# Side-chain swaps in a minibinder against ribosomal protein L29

The surface covered by this 76-residue minibinder lay along the helices of its target, the 50S ribosomal protein L29 from Lactobacillus. It offered a patch of leucine, methionine and tyrosine side chains, bordered by acidic and basic residues.

Target sequence: MKPAEIEIRDLKKESAEVLNKLMNLDDFLQDHEGGLKYEQKRLLRVQRTILRSYYEVIEQRIYAFKAEKD

Starting binder sequence: SRKAEQRAIRKALIEIHDIIHAIEDIPYTPELVRRVEELRARASELLRSPVATPDERAALELLRAHFEGMLARAAQ

Here is the predicted structure of the unmutated complex.
């Protein structure tokens, strides 16, 4: 397997894992909106923003590698 | 309900993500192109939902752009 193919495979795996963590966290925040302490809720919302940005970057890296192979 | 609708958007988003990564390396047959057009249309429909979160919108826009790139390559 070529190095670029290994990188794309690893990025796709990471993208799927991050998307699932993001979706689970968003559902958790919705389900426990009234039951979390203020600081815990704030930090989880920060974590959600970080996961979203990471997902976006990973997807863009996958696209960039595919454009280089073309 | 709003909560149920938001969960449906989340589920559809995960499906679209998984499908595009499964099909993006398949040869561009007319059937694949039609399927990609359907998925782009589905992403556009979800983006019009008033209950989609900013994070869902960002992910859907990215995936829709990916489908548009696939369709452009298929037209070459």
């Amino acid at each position: 397997m070529k190095p670029a193919e290994i990188e794309i495979r690893d990025l796709k795996k990471e993208s799927a894992e991050v998307l699932n963590k993001l979706m689970n966290l968003d559902d958790f925040l919705q389900d426990h909106e009234g039951g979390l302490k203020y600081e815990q809720k704030r930090l989880l919302r920060v974590q959600r923003t970080i996961l979203r940005s990471y997902y976006e970057v990973i997807e863009q890296r996958i696209y960039a590698f595919k454009a280089e192979k073309d | 309900s709003r909560k149920a609708e938001q969960r449906a958007i989340r589920k559809a988003l995960i499906e679209i993500h998984d499908i595009i990564h499964a099909i993006e390396d398949i040869p561009y047959t007319p059937e694949l192109v039609r399927r990609v057009e359907e998925l782009r249309a589905r992403a556009s429909e979800l983006l019009r939902s008033p209950v989609a979160t900013p994070d869902e919108r960002a992910a859907l826009e990215l995936l829709r752009a990916h489908f548009e790139g696939m369709l452009a390559r298929a037209a070459q």

All structures and outcomes below were predicted by computation, and none was checked by experiment. Each round applied one or more swaps to the best design so far, and every swap refers to a binder position.

## Round 1: A59V

Variant A59V behaved in the prediction as a greatly improved binder. On binder helix 3, alanine had rested against target Y55, whereas valine reached both Y55 and L19. Its two extra methyl groups probably filled out this hydrophobic patch. Binder L13 also gained contact with target L19, and binder T53 with target D26. The swap was carried forward.

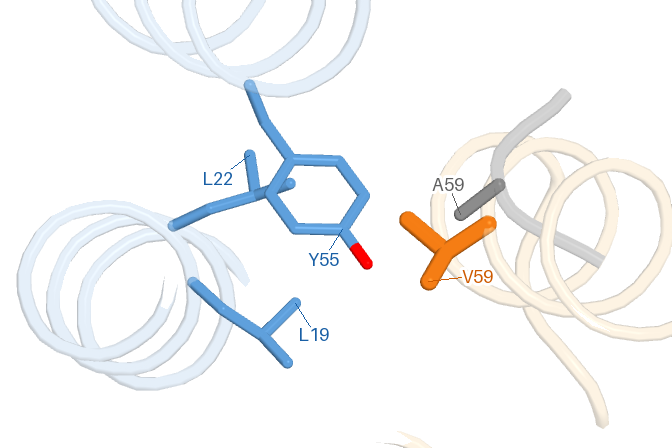
A59V beside target L19, L22 and Y55, with the old side chain gray, the new one orange and target residues blue. Dashes in these pictures mark polar contacts in a single prediction; the description keeps to bonds found in a majority of the models.

## Round 2: Q6K, H21E and T53K

With Q6K, H21E and T53K, the modelled binder appeared to bind far less tightly. On helix 1, binder H21 had hydrogen-bonded to target E59 and K12, while Q6 only grazed target Q30. In a binder loop, T53 had hydrogen-bonded to target D26. The variant could not be placed reliably and was dropped. A glutamate facing target E59 may have been repelled, but the three effects could not be separated.

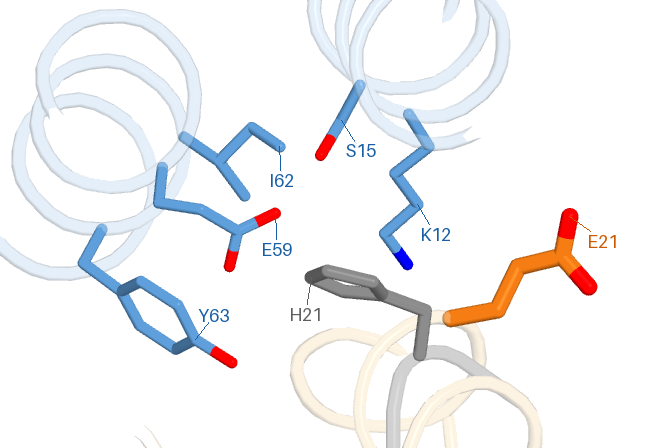
H21E laid onto the earlier design's pose, near target K12, E59, I62 and Y63.

## Round 3: H21Y

With H21Y, the predicted affinity for the target fell sharply. Histidine had fitted against target K12, I62 and Y63 while bonding to E59, and tyrosine gave no dependable bound structure. The longer ring probably could not reproduce that hydrogen bond in the same space. H21 stayed.

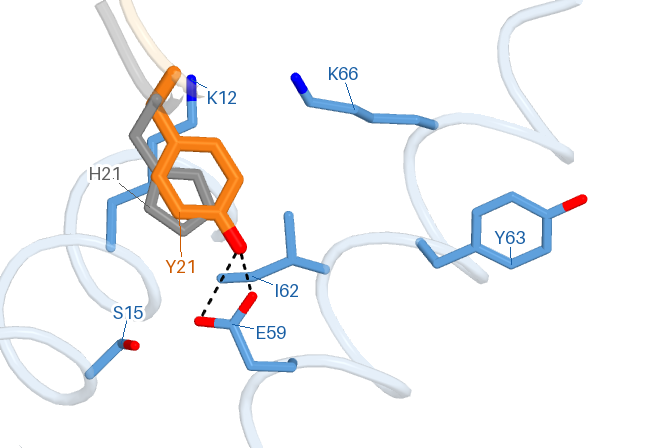
H21Y among target K12, E59, I62 and Y63.

## Round 4: H17W

The short version for H17W: much worse binding was predicted. On helix 1, binder H17 had nestled against target S15, A16, L19 and Y55, with a hydrogen bond to Y55. The tryptophan variant found no convincing position on the target, perhaps because its double ring was too bulky, and it was set aside.

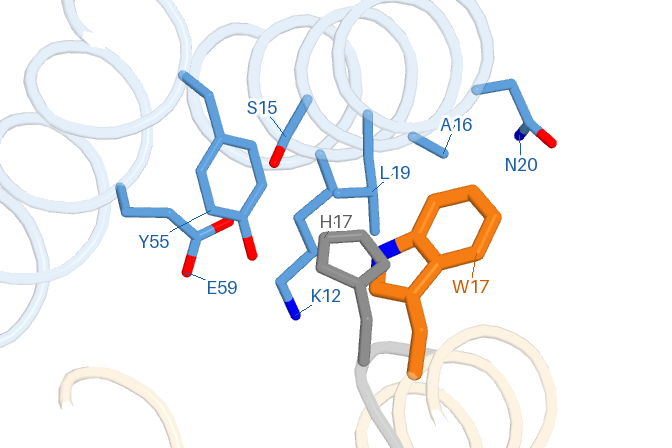
H17W laid onto the earlier design's pose, near target S15, A16, L19 and Y55.

## Round 5: K3G, H21Y and A58S

The variant with K3G, H21Y and A58S was modelled as a severely compromised binder. Binder K3, on helix 1, had only brushed target D31, as A58, on helix 3, had target R52 and E56. The new contacts could not be established. Since H21Y alone had already caused a large drop, it was the likeliest cause here. None of the swaps was kept.

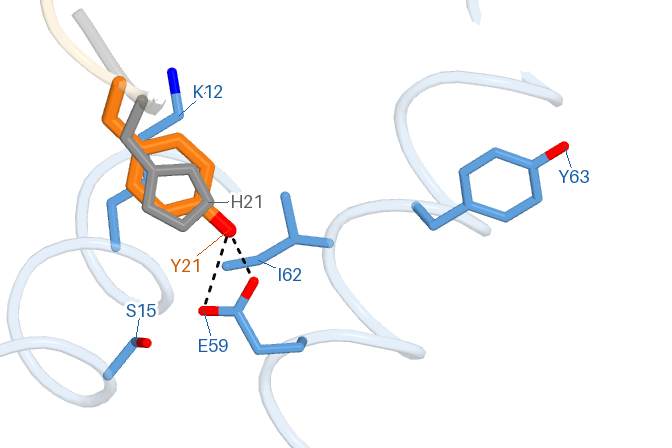
H21Y beside target K12, S15, E59, I62 and Y63.

## Round 6: D18M

With D18M, the binder was predicted to hold the target less tightly. The aspartate on helix 1 had no lasting partner on the target, and methionine merely skimmed target A16. Binder H66 even gained a hydrogen bond to target Y63, so the contacts did not explain the decline. D18 remained.

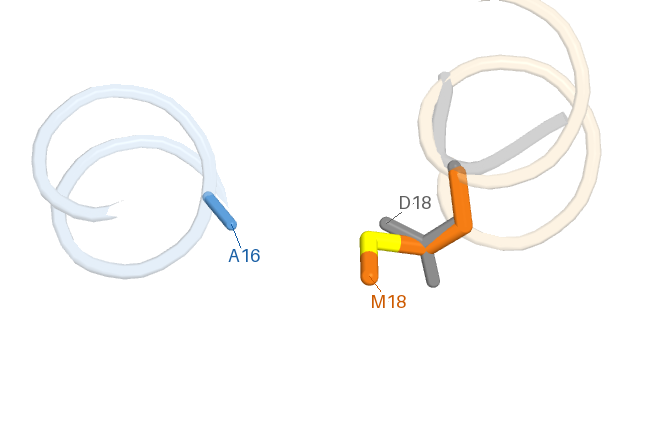
D18M next to target A16.

## Round 7: H17Q

With H17Q, the computed affinity dropped steeply. Histidine's fit against target L19 and Y55 gave way to an uncertain binding arrangement. Glutamine can form hydrogen bonds but is flexible and has no ring, which suggested that polarity alone was not enough here. H17 was retained.

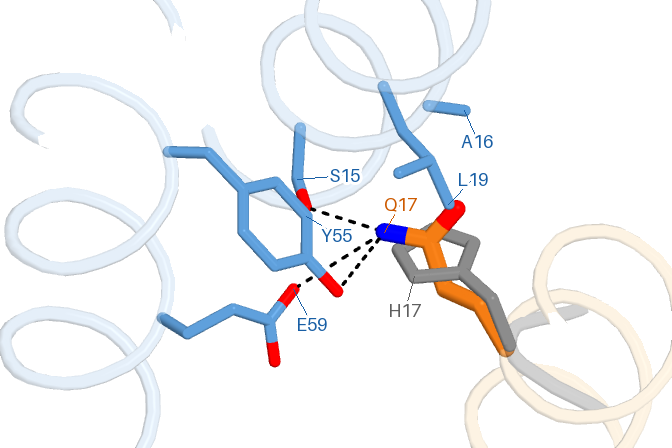
H17Q near target S15, A16, L19 and Y55.

## Round 8: E56Y

The short version for E56Y: little change in binding was expected. On helix 3, glutamate had touched target M23 while lying near the like charge of target D26. Tyrosine kept the M23 contact and hydrogen-bonded to target D26 and D27, but binder T53 lost its hold on D26. Gain and loss may have cancelled, and the swap was not adopted.

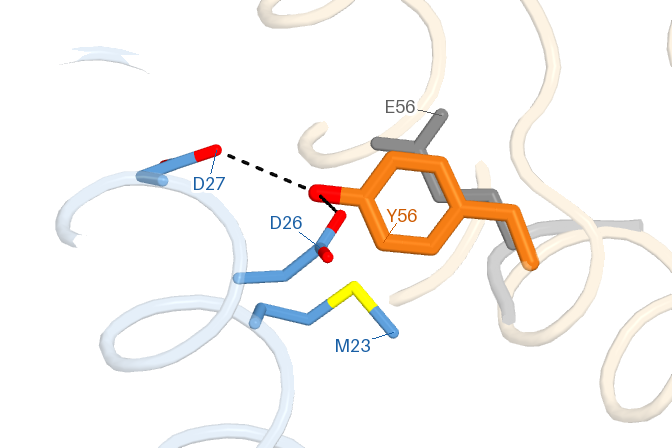
E56Y beside target M23, D26 and D27.

## Round 9: L13Y

Variant L13Y behaved in the model as a much poorer binder. Leucine, on helix 1, had lain against target L19 and M23, and no trustworthy complex emerged with tyrosine. A long, rigid ring with a polar tip probably suited this nonpolar spot badly. L13 stayed.

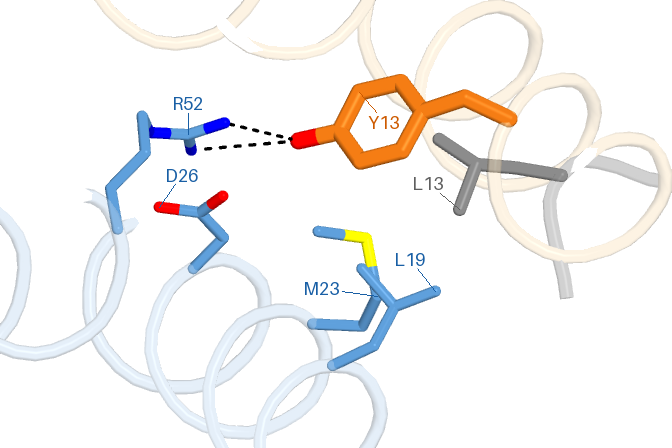
L13Y near target L19, M23, D26 and R52.

## Round 10: D55E

With D55E, the modelled binder appeared to bind far more tightly. At this helix 3 position, both acids formed salt bridges with target R48 and R52, and both lay near the negative charge of target D26. Packing shifted from target R48 and R52 to R48 and D26. The extra methylene may have let the carboxylate meet the arginines at a better angle, although the contacts changed little for so large an effect. E55 joined V59 in the best design so far.

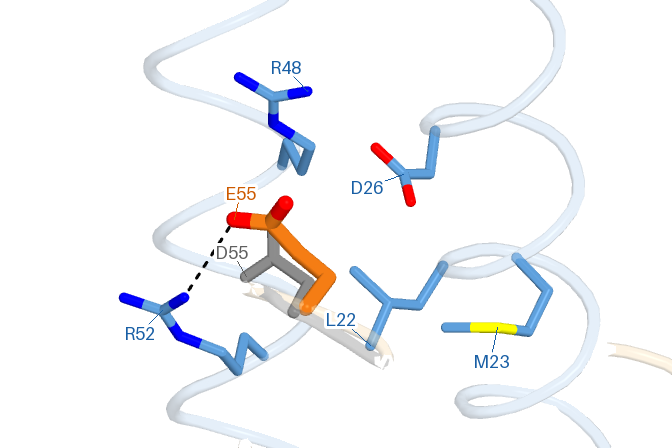
D55E among target D26, R48 and R52.

## Round 11: E24V

With E24V, the predicted affinity rose. At the end of helix 1, glutamate had formed a salt bridge with target K12 and leaned on target K66. Valine gave up the bridge, kept the K66 contact and added a backbone hydrogen bond to it. Further away, binder R10 gained bonds to target M23 and D26, while binder R7 lost its salt bridges to target D27 and D31. The benefit may therefore have come partly from the helix settling differently. The swap was carried forward.

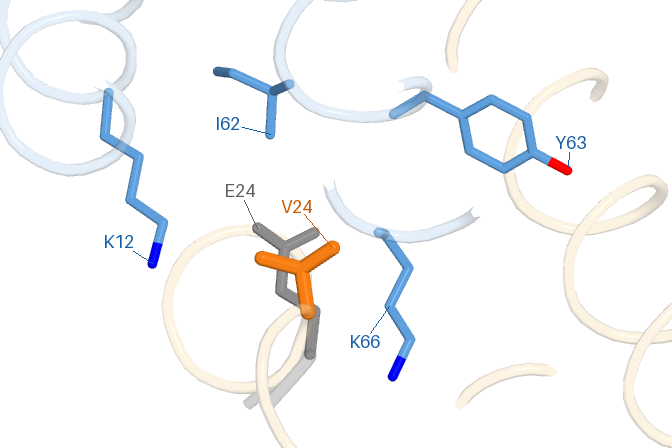
E24V beside target K12, I62, Y63 and K66.

## Round 12: H17M

The short version for H17M: far weaker binding was predicted. Histidine had contacted target S15, L19 and Y55, whereas the methionine variant had no well-defined placement. A flexible, nonpolar chain apparently could not stand in for a polar ring, and the swap was discarded.

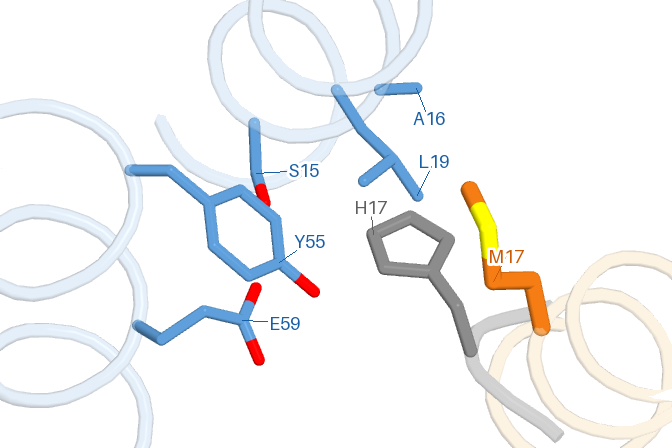
H17M laid onto the earlier design's pose, near target S15, L19 and Y55.

## Round 13: H17L, T53Y and M70F

The variant with H17L, T53Y and M70F was computed to be a badly compromised binder. The swaps replaced the hydrogen-bond partners of target Y55 and D26, along with a helix 3 methionine that touched target Y63. No reliable complex was obtained. Losing binder H17 was a plausible cause, given earlier rounds, but its share was not isolated. All three swaps were dropped.

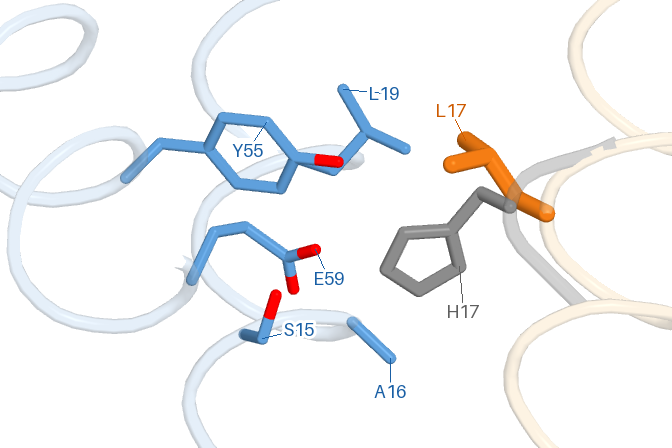
H17L laid onto the earlier design's pose, near target S15, L19 and Y55.

## Round 14: I20G, V24M and I26E

With I20G, V24M and I26E, the binder was predicted to grip the target more tightly. Where valine had reached only target K66, methionine also spread over K12, I62 and Y63, keeping the backbone hydrogen bond. On helix 1, binder I20 had made no steady contact, and glycine just brushed target Y63. In the following loop, binder position 26 lost its backbone bond to target K66, while binder H66 gained a hydrogen bond to target E59. Methionine's wider reach may have helped, but the credit belonged to the set, and all three were carried forward.

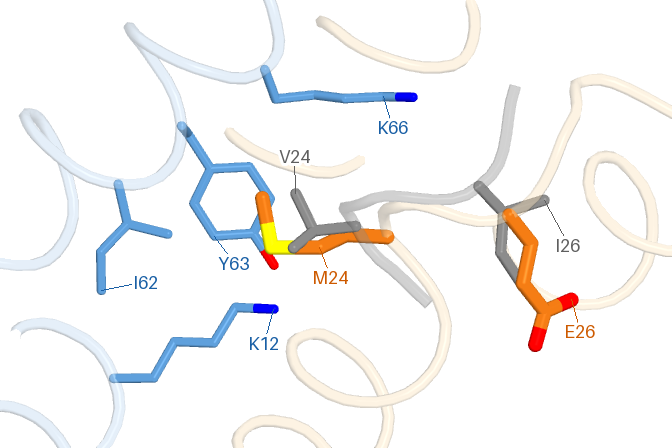
V24M and I26E near target K12, I62, Y63 and K66.

## Round 15: G20W

With G20W, the computed affinity stayed about where it was. Unlike glycine, tryptophan lay against target Y63 and K66 and hydrogen-bonded to E59. However, binder M24 lost contact with target Y63, and binder L62 with target Y55. The large ring seemed to trade one set of contacts for another, and G20 remained.

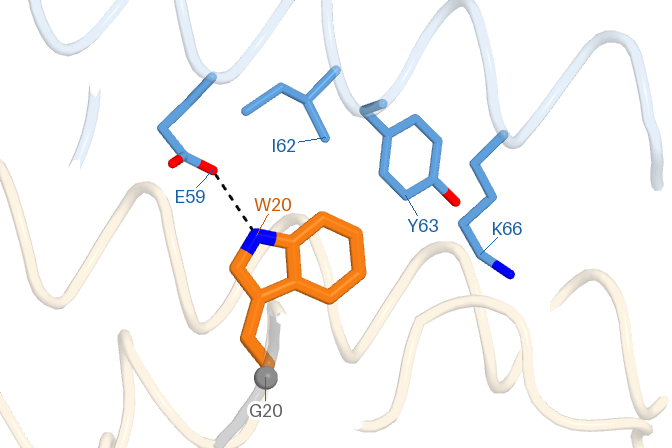
G20W beside target E59, I62, Y63 and K66.

## Round 16: Q6V, R10S and H66V

The short version for Q6V, R10S and H66V: about the same binding was predicted. Binder position 6 lost a marginal contact with target Q30. On helix 1, S10 still touched target M23 but lacked arginine's hydrogen bond to it and its salt bridges to D26 and D27. On helix 3, V66 kept contact with target Y63 but not E59. New contacts from binder R7 to target D27, and from binder I14 to target L19 and M23, may have compensated. The swaps were not kept.

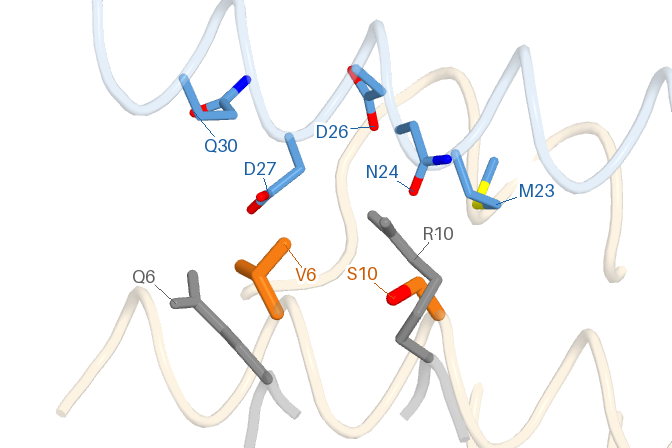
R10S and Q6V near target M23, D26, D27 and Q30.

## Round 17: Q6A

Variant Q6A behaved in the prediction much like the best design so far. Glutamine had scarcely reached target Q30, and alanine made no lasting contact, so there was probably little to lose. Q6 was left in place.

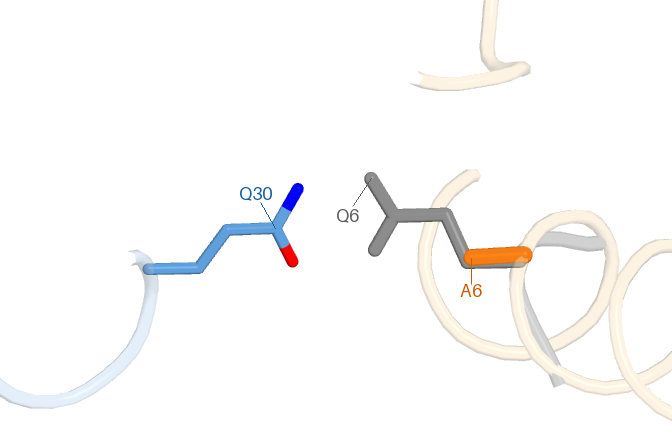
Q6A next to target Q30.

## Round 18: H17Y

With H17Y, the modelled binder appeared to bind about as tightly. Tyrosine preserved the packing against target S15, L19 and Y55, and exchanged the hydrogen bond to Y55 for bonds to target S15 and the A16 backbone. A few contacts shifted elsewhere, including the loss of binder L13's contact with target L19. Like histidine, tyrosine has a single flat ring with a polar group, which may explain why it was tolerated. It was not carried forward.

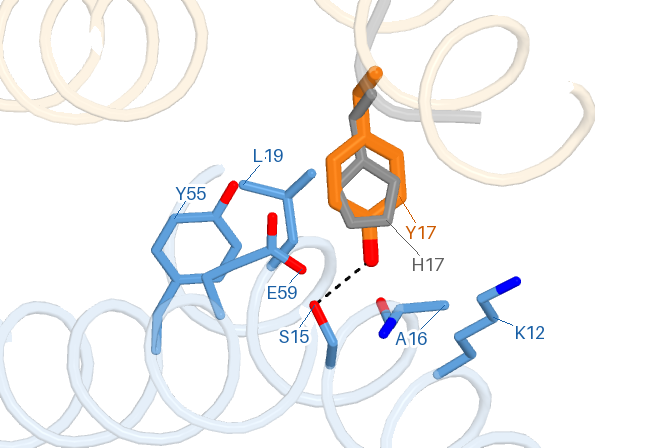
H17Y among target S15, A16, L19 and Y55.

## The final design: I20G, E24M, I26E, D55E and A59V

The best design overall came from round 14 and was predicted to bind far better than the start.

Final binder sequence: SRKAEQRAIRKALIEIHDIGHAIMDEPYTPELVRRVEELRARASELLRSPVATPEERAVLELLRAHFEGMLARAAQ

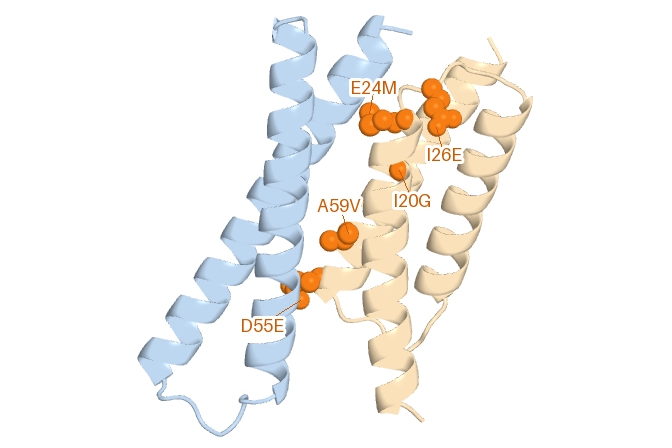
The whole final complex, with the target pale blue, the binder pale orange and side chains that differ from the start as orange spheres.

## What this target wants from a binder

The predictions favored aliphatic side chains on the target's L19, M23 and Y55 patch, with leucine at binder position 13 and valine at 59. Beside them, position 17 appeared to need a single aromatic ring able to hydrogen-bond, either histidine or tyrosine, and position 21 did best with histidine facing target E59. Glutamate was preferred to aspartate at binder position 55, opposite target R48 and R52. At position 24 a nonpolar side chain was favored against target K66, with methionine, accompanied by G20 and E26, faring best.

The predictions argued against tyrosine at binder positions 13 and 21, tryptophan or ringless side chains at 17, and methionine at 18. Position 6 mattered little, and large aromatic residues at 20 or 56 added contacts while others were lost, with no net gain in expected affinity.